# Minibinder design against a Sanguibacter YbjN domain-containing protein

Target, the YbjN domain-containing protein from Sanguibacter: MGFFNKPETAPALAASGDNAPLTRARIESFLTEQGWNFGIDPDGDVGGQWDDNVFYFFLMGESQEVLQVRGRWKHSFPVAREAEFALLLNEYNRDLIWPKLYVRAEDDEIGVYAEVSTDLEHGVSDAQLGQLISCGLFTGLRSFERLAERLGIPEE

Starting binder: MSELFKFLIAGLTPEERKEFEEAFELAEELLDLMEDDPTEDLREQYEDVFNFMMYLLFKHNGLSPFNQ

Modelled complex:
């Protein structure tokens, strides 16, 4: 049982214009149209798992105009390795355009995160939104794969 | 090719998919080279290749993903 609730399938708010405001419902509609499993967490945020990595699609900003695709790598490491990972991720952040990578201490472990944020203050079409979601997922997942290769973590 | 990768390029023409796949392989090679020798020249090449990839993905949508 995942910690994401399975949402009711609802039609998109009929975003008939090219550029409409970013909303959670439009993200849900896109994920549903692709047949991708997702859920709604207790805070109402939309998320799911890709290759066992947890991804969220947050609406950020004062007017909820920023789409943030944020993934947490499925692996965790001892908190003692935090500085090691901070230096490693700095190398990736210097080179990669997407995503931004960072480490967070989570009690006695660290988690590694990948994040792409896009300012949509002027709205977004459904096609653009779908492509931004897909790019955030893909670049995040690929960065985790590169990290696994670099660290010698076997592919499952 | 992963399922997500296929969804990512599904809107491209067959020629555009070939161009994207070639650009992706080059981008990966440039990232590998930069892990060994991070030069400004390699970084600029990577930026150009990445921007081309995003151009292909978004050119039919009318949005540049680089206006953040």
């Amino acid at each position: 049982m995942g910690f994401f609730n399975k949402p009711e399938t609802a039609p998109a708010l009929a975003a008939s214009g090219d550029n409409a405001p970013l909303t959670r419902a439009r993200i849900e509609s896109f994920l549903t149209e692709q047949g991708w499993n997702f859920g709604i967490d207790p805070d109402g945020d939309v998320g799911g798992q890709w290759d066992d990595n947890v991804f969220y699609f947050f609406l950020m900003g004062e007017s909820q105009e920023v789409l943030q695709v944020r993934g947490r790598w499925k692996h965790s490491f001892p908190v003692a390795r935090e500085a090691e990972f901070a230096l490693l991720l700095n190398e990736y952040n210097r080179d990669l355009i997407w995503p931004k990578l960072y480490v967070r201490a989570e009690d006695d472990e660290i988690g590694v995160y990948a994040e792409v944020s896009t300012d949509l203050e002027h709205g977004v079409s459904d096609a653009q939104l779908g492509q931004l979601i897909s790019c955030g997922l893909f670049t995040g997942l690929r960065s985790f794969e590169r990290l696994a290769e670099r660290l010698g973590i076997p592919e499952e | 090719m992963s399922e997500l990768f296929k969804f990512l390029i599904a809107g491209l023409t067959p020629e555009e998919r070939k161009e994207f796949e070639e650009a992706f392989e080059l981008a990966e090679e440039l990232l590998d080279l930069m892990e060994d020798d991070p030069t400004e020249d390699l970084r600029e090449q990577y930026e150009d290749v990445f921007n081309f990839m995003m151009y292909l993905l978004f050119k039919h949508n009318g949005l540049s993903p680089f206006n953040q």

All structures and binding changes here are computational predictions, not measurements.

1. L4F/D32R edits the starting binder, the first baseline. Its L4 touches target W36, L137 and F138, and its D32 forms a salt bridge with target R146. The variant is predicted to bind far more weakly than the baseline. No reliable pose emerges. Crowding at position 4 and repulsion between arginines are both plausible causes.

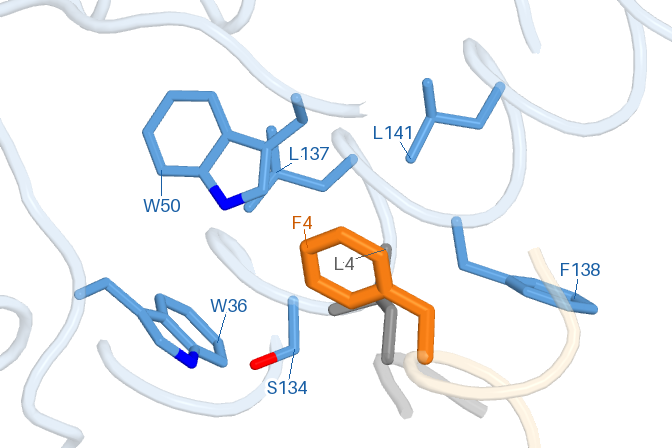
L4F near target W36, L137 and F138, with the old side chain gray, the new one orange and target residues blue. Only one of the repeated predictions is pictured each time, with dashes for its possible hydrogen bonds; the text counts only contacts that most of the models share.

2. L4H/E35A changes the same leucine and binder E35, which hydrogen-bonds to target Y92 and pairs with target R146. The computation predicts much weaker binding. The pose shifts, H4 meets target L141, and A35 has no stable partner. Lost hydrophobic packing, lost charge pairing or both may be responsible.

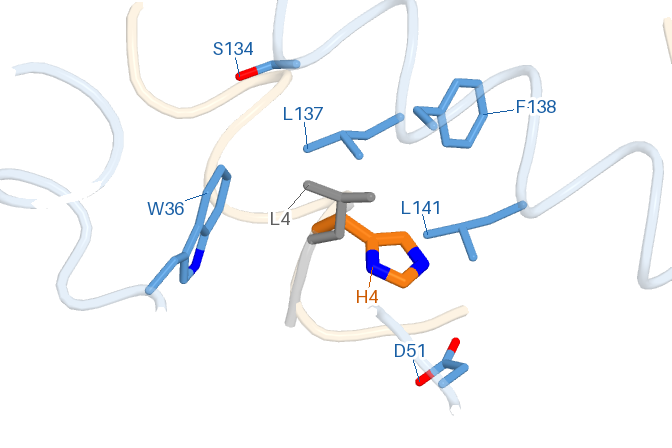
L4H beside target W36, L137, F138 and L141.

3. E35Y replaces only the glutamate that contacts target Y92 and R146. I'd call it a loss for predicted binding. Y35 instead lies against target R150 and hydrogen-bonds to it, while two packing contacts elsewhere disappear. The new bond apparently cannot replace the salt bridge.

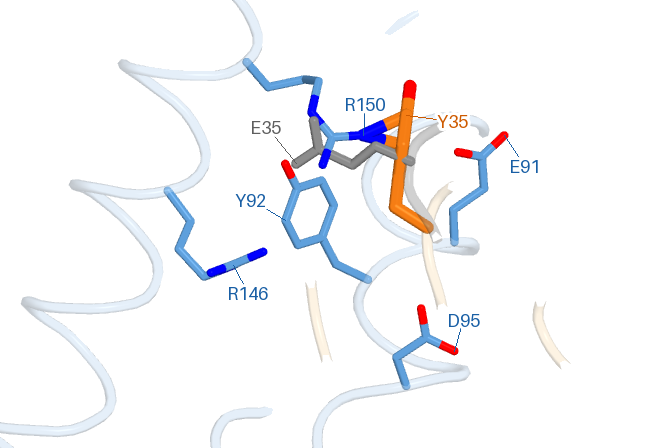
E35Y with target Y92, R146 and R150.

4. M34N/F50L alters binder M34, which rests on target D95, and binder F50, which covers target I97 and W98. Predicted binding comes out far weaker than the baseline's. The binder cannot be placed with confidence. Leucine may cover that hydrophobic surface less well than a ring, though M34N could also be responsible.

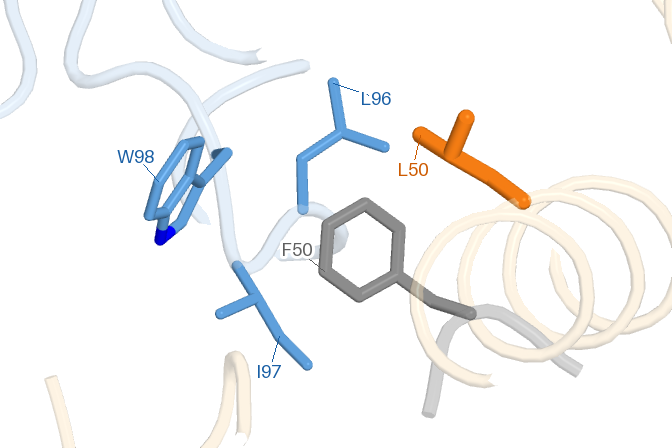
F50L beside target L96, I97 and W98.

5. L4Q/E28K replaces the leucine against target W36, L137 and F138, and the glutamate bridging target R142 and R146. Predicted affinity stands far below the baseline's. There is no dependable pose, but a polar amide on a hydrophobic patch and a lysine facing arginines are both likely liabilities.

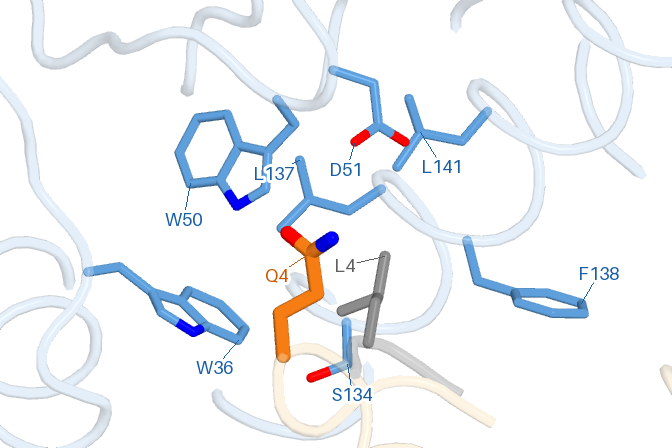
L4Q among target W36, L137 and F138.

6. L8F/L63Y changes binder L8, which touches target S134, C135 and F138 and makes a backbone hydrogen bond to target Q131, and binder L63, a loop residue against target Q128. This variant is predicted to underperform the baseline. F8 keeps the packing but loses the hydrogen bond, and Y63 finds no lasting contact. Either change could explain the decline.

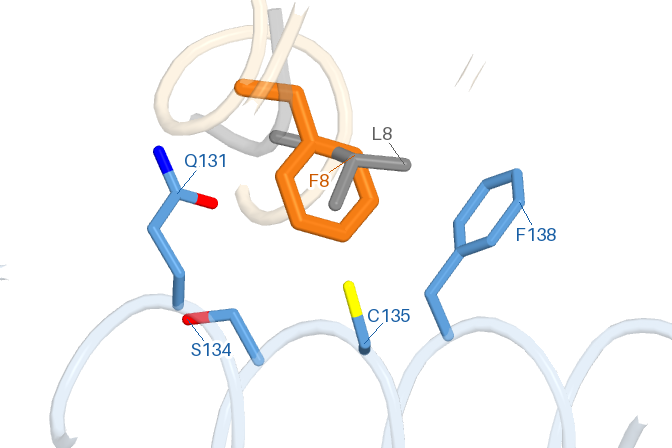
L8F with target Q131, S134, C135 and F138.

7. F24M/L57N edits binder F24, against target F138, and binder L57, which meets target Q131 through packing and a backbone hydrogen bond. The model predicts a large drop in binding. M24 still reaches F138, but N57 only grazes Q131. That suggests the leucine matters, although losing the ring at 24 may contribute.

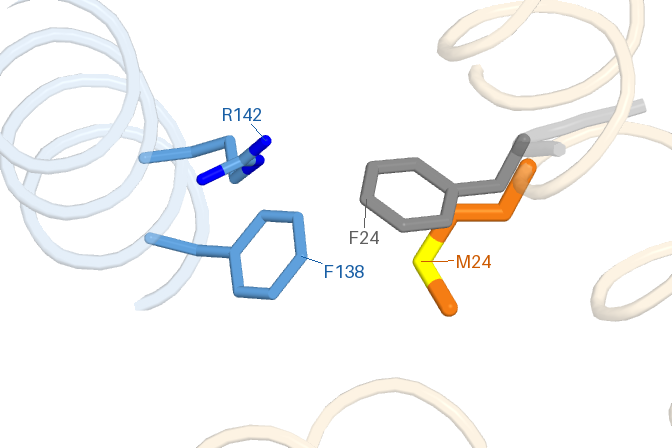
F24M next to target F138 and R142.

8. F7I replaces a ring in the binder's first helix that leans on target W36. I'd call it a winner for predicted binding, and it enters the baseline. I7 touches both Q34 and W36 of the target, while target C135 trades contact with binder F58 for binder M54. The smaller, branched side chain may fit this surface more closely.

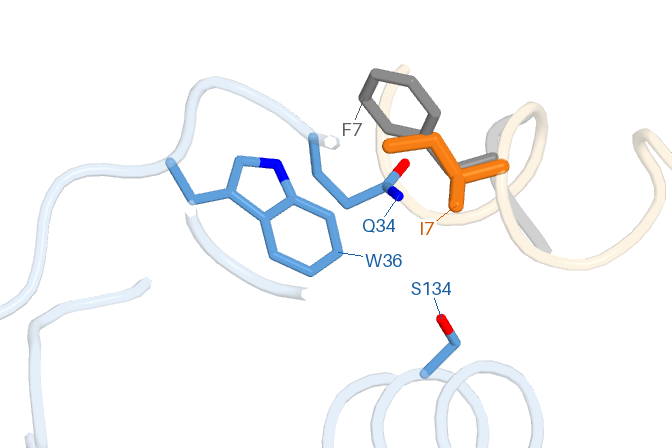
F7I beside target Q34, W36 and S134.

9. D32E/F50M lengthens the acid paired with target R146 and replaces the ring over target I97 and W98. Modelled binding comes out far weaker than the baseline's, without a trustworthy pose. Since D32E keeps its charge and trial 4 also removes F50, ring loss is the likelier cause, though neither trial isolates it.

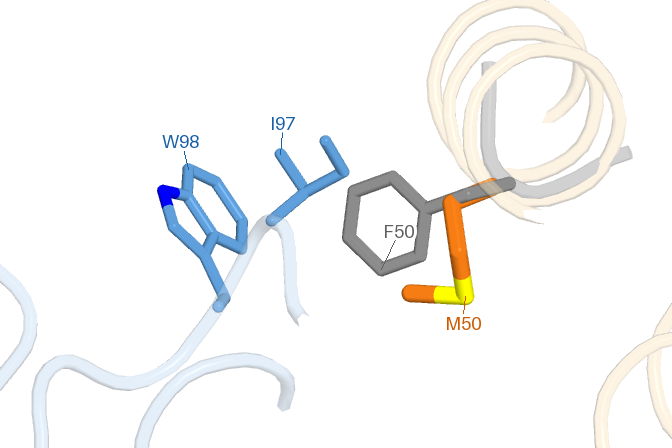
F50M near target I97 and W98, with the variant laid onto the earlier design's pose.

10. L4V/L63Y changes binder L4, now touching target W36, S134, L137 and F138, and binder L63, now touching target Q128 and L132. Predicted affinity stands above the baseline's, and both edits carry forward. V4 gives up S134 but adds target W50 and L141, Y63 keeps Q128, and binder E3 gains a hydrogen bond to target W36. Compact valine may let the first helix settle better, but its share of the gain cannot be separated from tyrosine's.

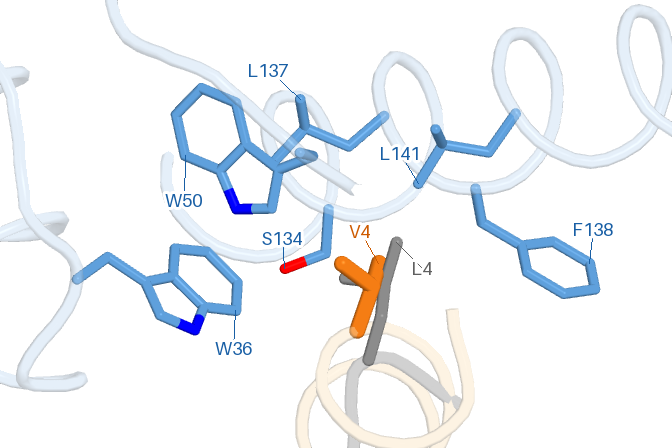
L4V among target W36, W50, L137, F138 and L141.

11. L8F/E47R edits binder L8, against target Q131, S134, C135 and F138, and binder E47, against target I97. The variant is expected to bind less well than the baseline. Both new residues keep those contacts, but binder R43 trades its hydrogen bond to the target D95 backbone for a salt bridge and approaches target R94. Charge repulsion may hurt, as may the bulk of F8, shared with trial 6.

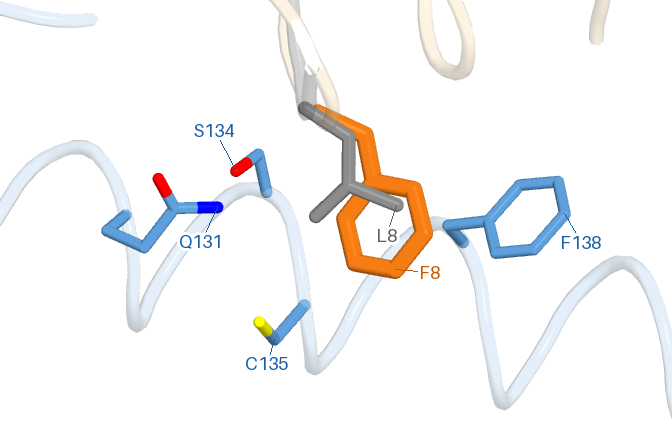
L8F beside target Q131, S134, C135 and F138.

12. E47Q neutralizes the glutamate lying against target I97. The computation predicts essentially unchanged binding, so the baseline stays. Q47 keeps that packing and hydrogen-bonds to the target D95 backbone, while binder E3, P38 and R43 lose interactions with target W36, R94 and D95, respectively. Trial 11 shares these losses, so they alone probably do not explain its decline.

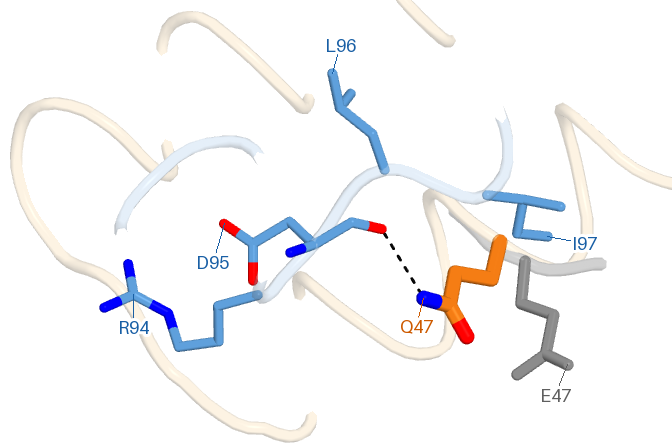
E47Q with target R94, D95 and I97.

13. R43L/N61T edits both ends of the binder's third helix. R43 hydrogen-bonds to the backbone of target R94 and D95, while N61 touches target A127 and Q128, with a backbone hydrogen bond to the latter. I'd call this a heavy loss for predicted binding. No pose is convincing, perhaps because one or both ends lose an anchor.

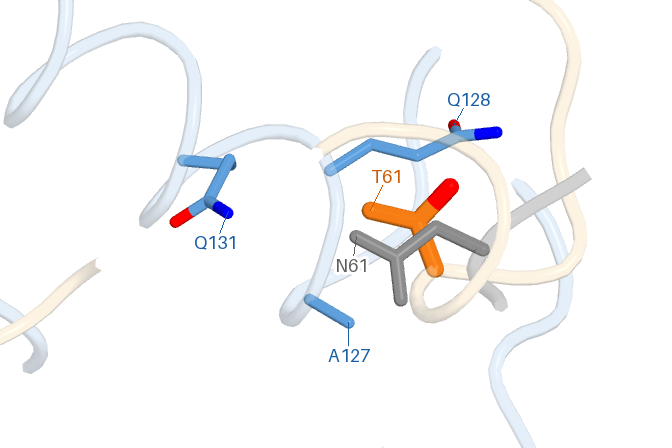
N61T near target A127, Q128 and Q131, with the variant laid onto the earlier design's pose.

14. M54G removes the side chain resting on target W98. Computed binding comes out far weaker than the baseline's, and the binder's placement is uncertain. Glycine probably leaves a gap in the hydrophobic packing and may also destabilize the third helix.

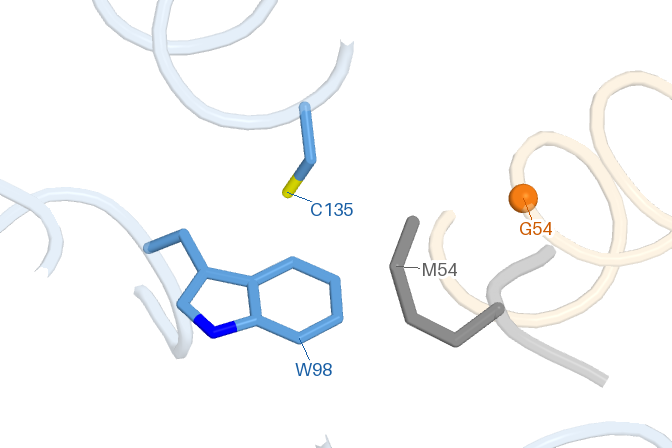
M54G beside target W98 and C135.

15. E35R/R43L reverses the charge paired with target R146 and removes the arginine bonded to the backbone of target R94 and D95. Predicted affinity stands far below the baseline's. In a shifted pose, R35 only brushes target E149, and L43 scarcely reaches target R146. Losing either polar anchor could dislodge the binder.

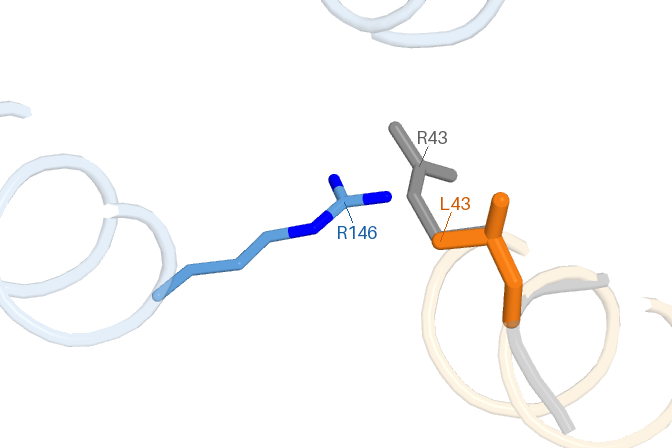
R43L near target R146, with the old binder laid onto the new pose.

16. E28D/R43L shortens the acid bridging target R142 and R146 and again replaces the arginine holding target R94 and D95. This binder is predicted to fall far short of the baseline. It adopts a different pose, where D28 keeps both salt bridges but L43 hardly meets target D95. R43L, common to three large losses, is the likelier cause, though it is never tested alone.

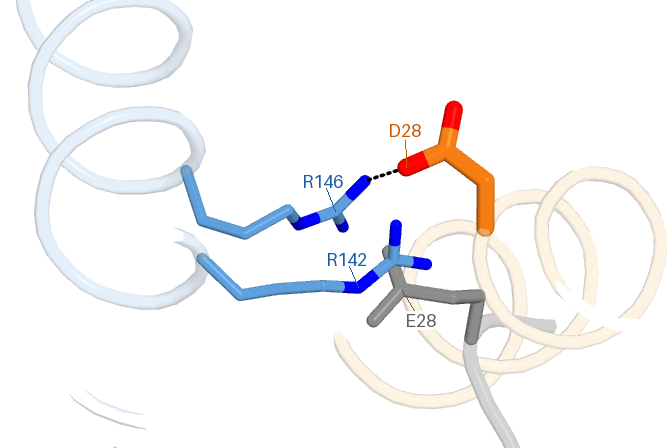
E28D with target R142 and R146.

The best design carries L4V/F7I/L63Y. It has a confidently modelled interface and is predicted to bind far better than the start.

Final binder: MSEVFKILIAGLTPEERKEFEEAFELAEELLDLMEDDPTEDLREQYEDVFNFMMYLLFKHNGYSPFNQ

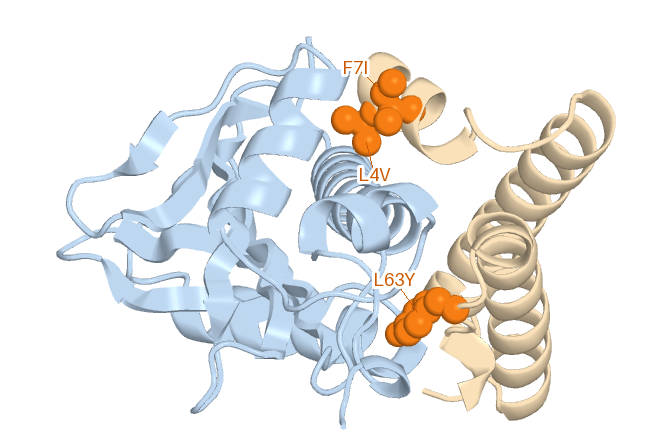
The final complex, with the target pale blue, the binder pale orange and side chains that differ from the start as orange spheres.

On the binder's first helix, the predictions favor modestly sized aliphatic side chains: V4 in the hydrophobic patch around target W36, L137 and F138, I7 beside target Q34 and W36, and L8 against target C135 and F138. Of these, only I7 is tested alone. Variants with aromatic or polar residues at 4, or phenylalanine at 8, fare worse.

On the second helix, they favor acids at 28, 32 and 35 facing the target's R142 and R146, with binder F24 retained against target F138. Positive charges at those acidic positions are best avoided, as is tyrosine at 35.

On the third helix, they favor R43 for hydrogen bonds to the backbone of target R94 and D95, aromatic F50 and hydrophobic M54 against target W98, and L57 and N61 along target Q131 and Q128. Glycine at 54 is strongly disfavored, while the other preferences rest on paired edits. Binder position 47 tolerates glutamine, and the separate value of Y63 in the following loop remains unresolved.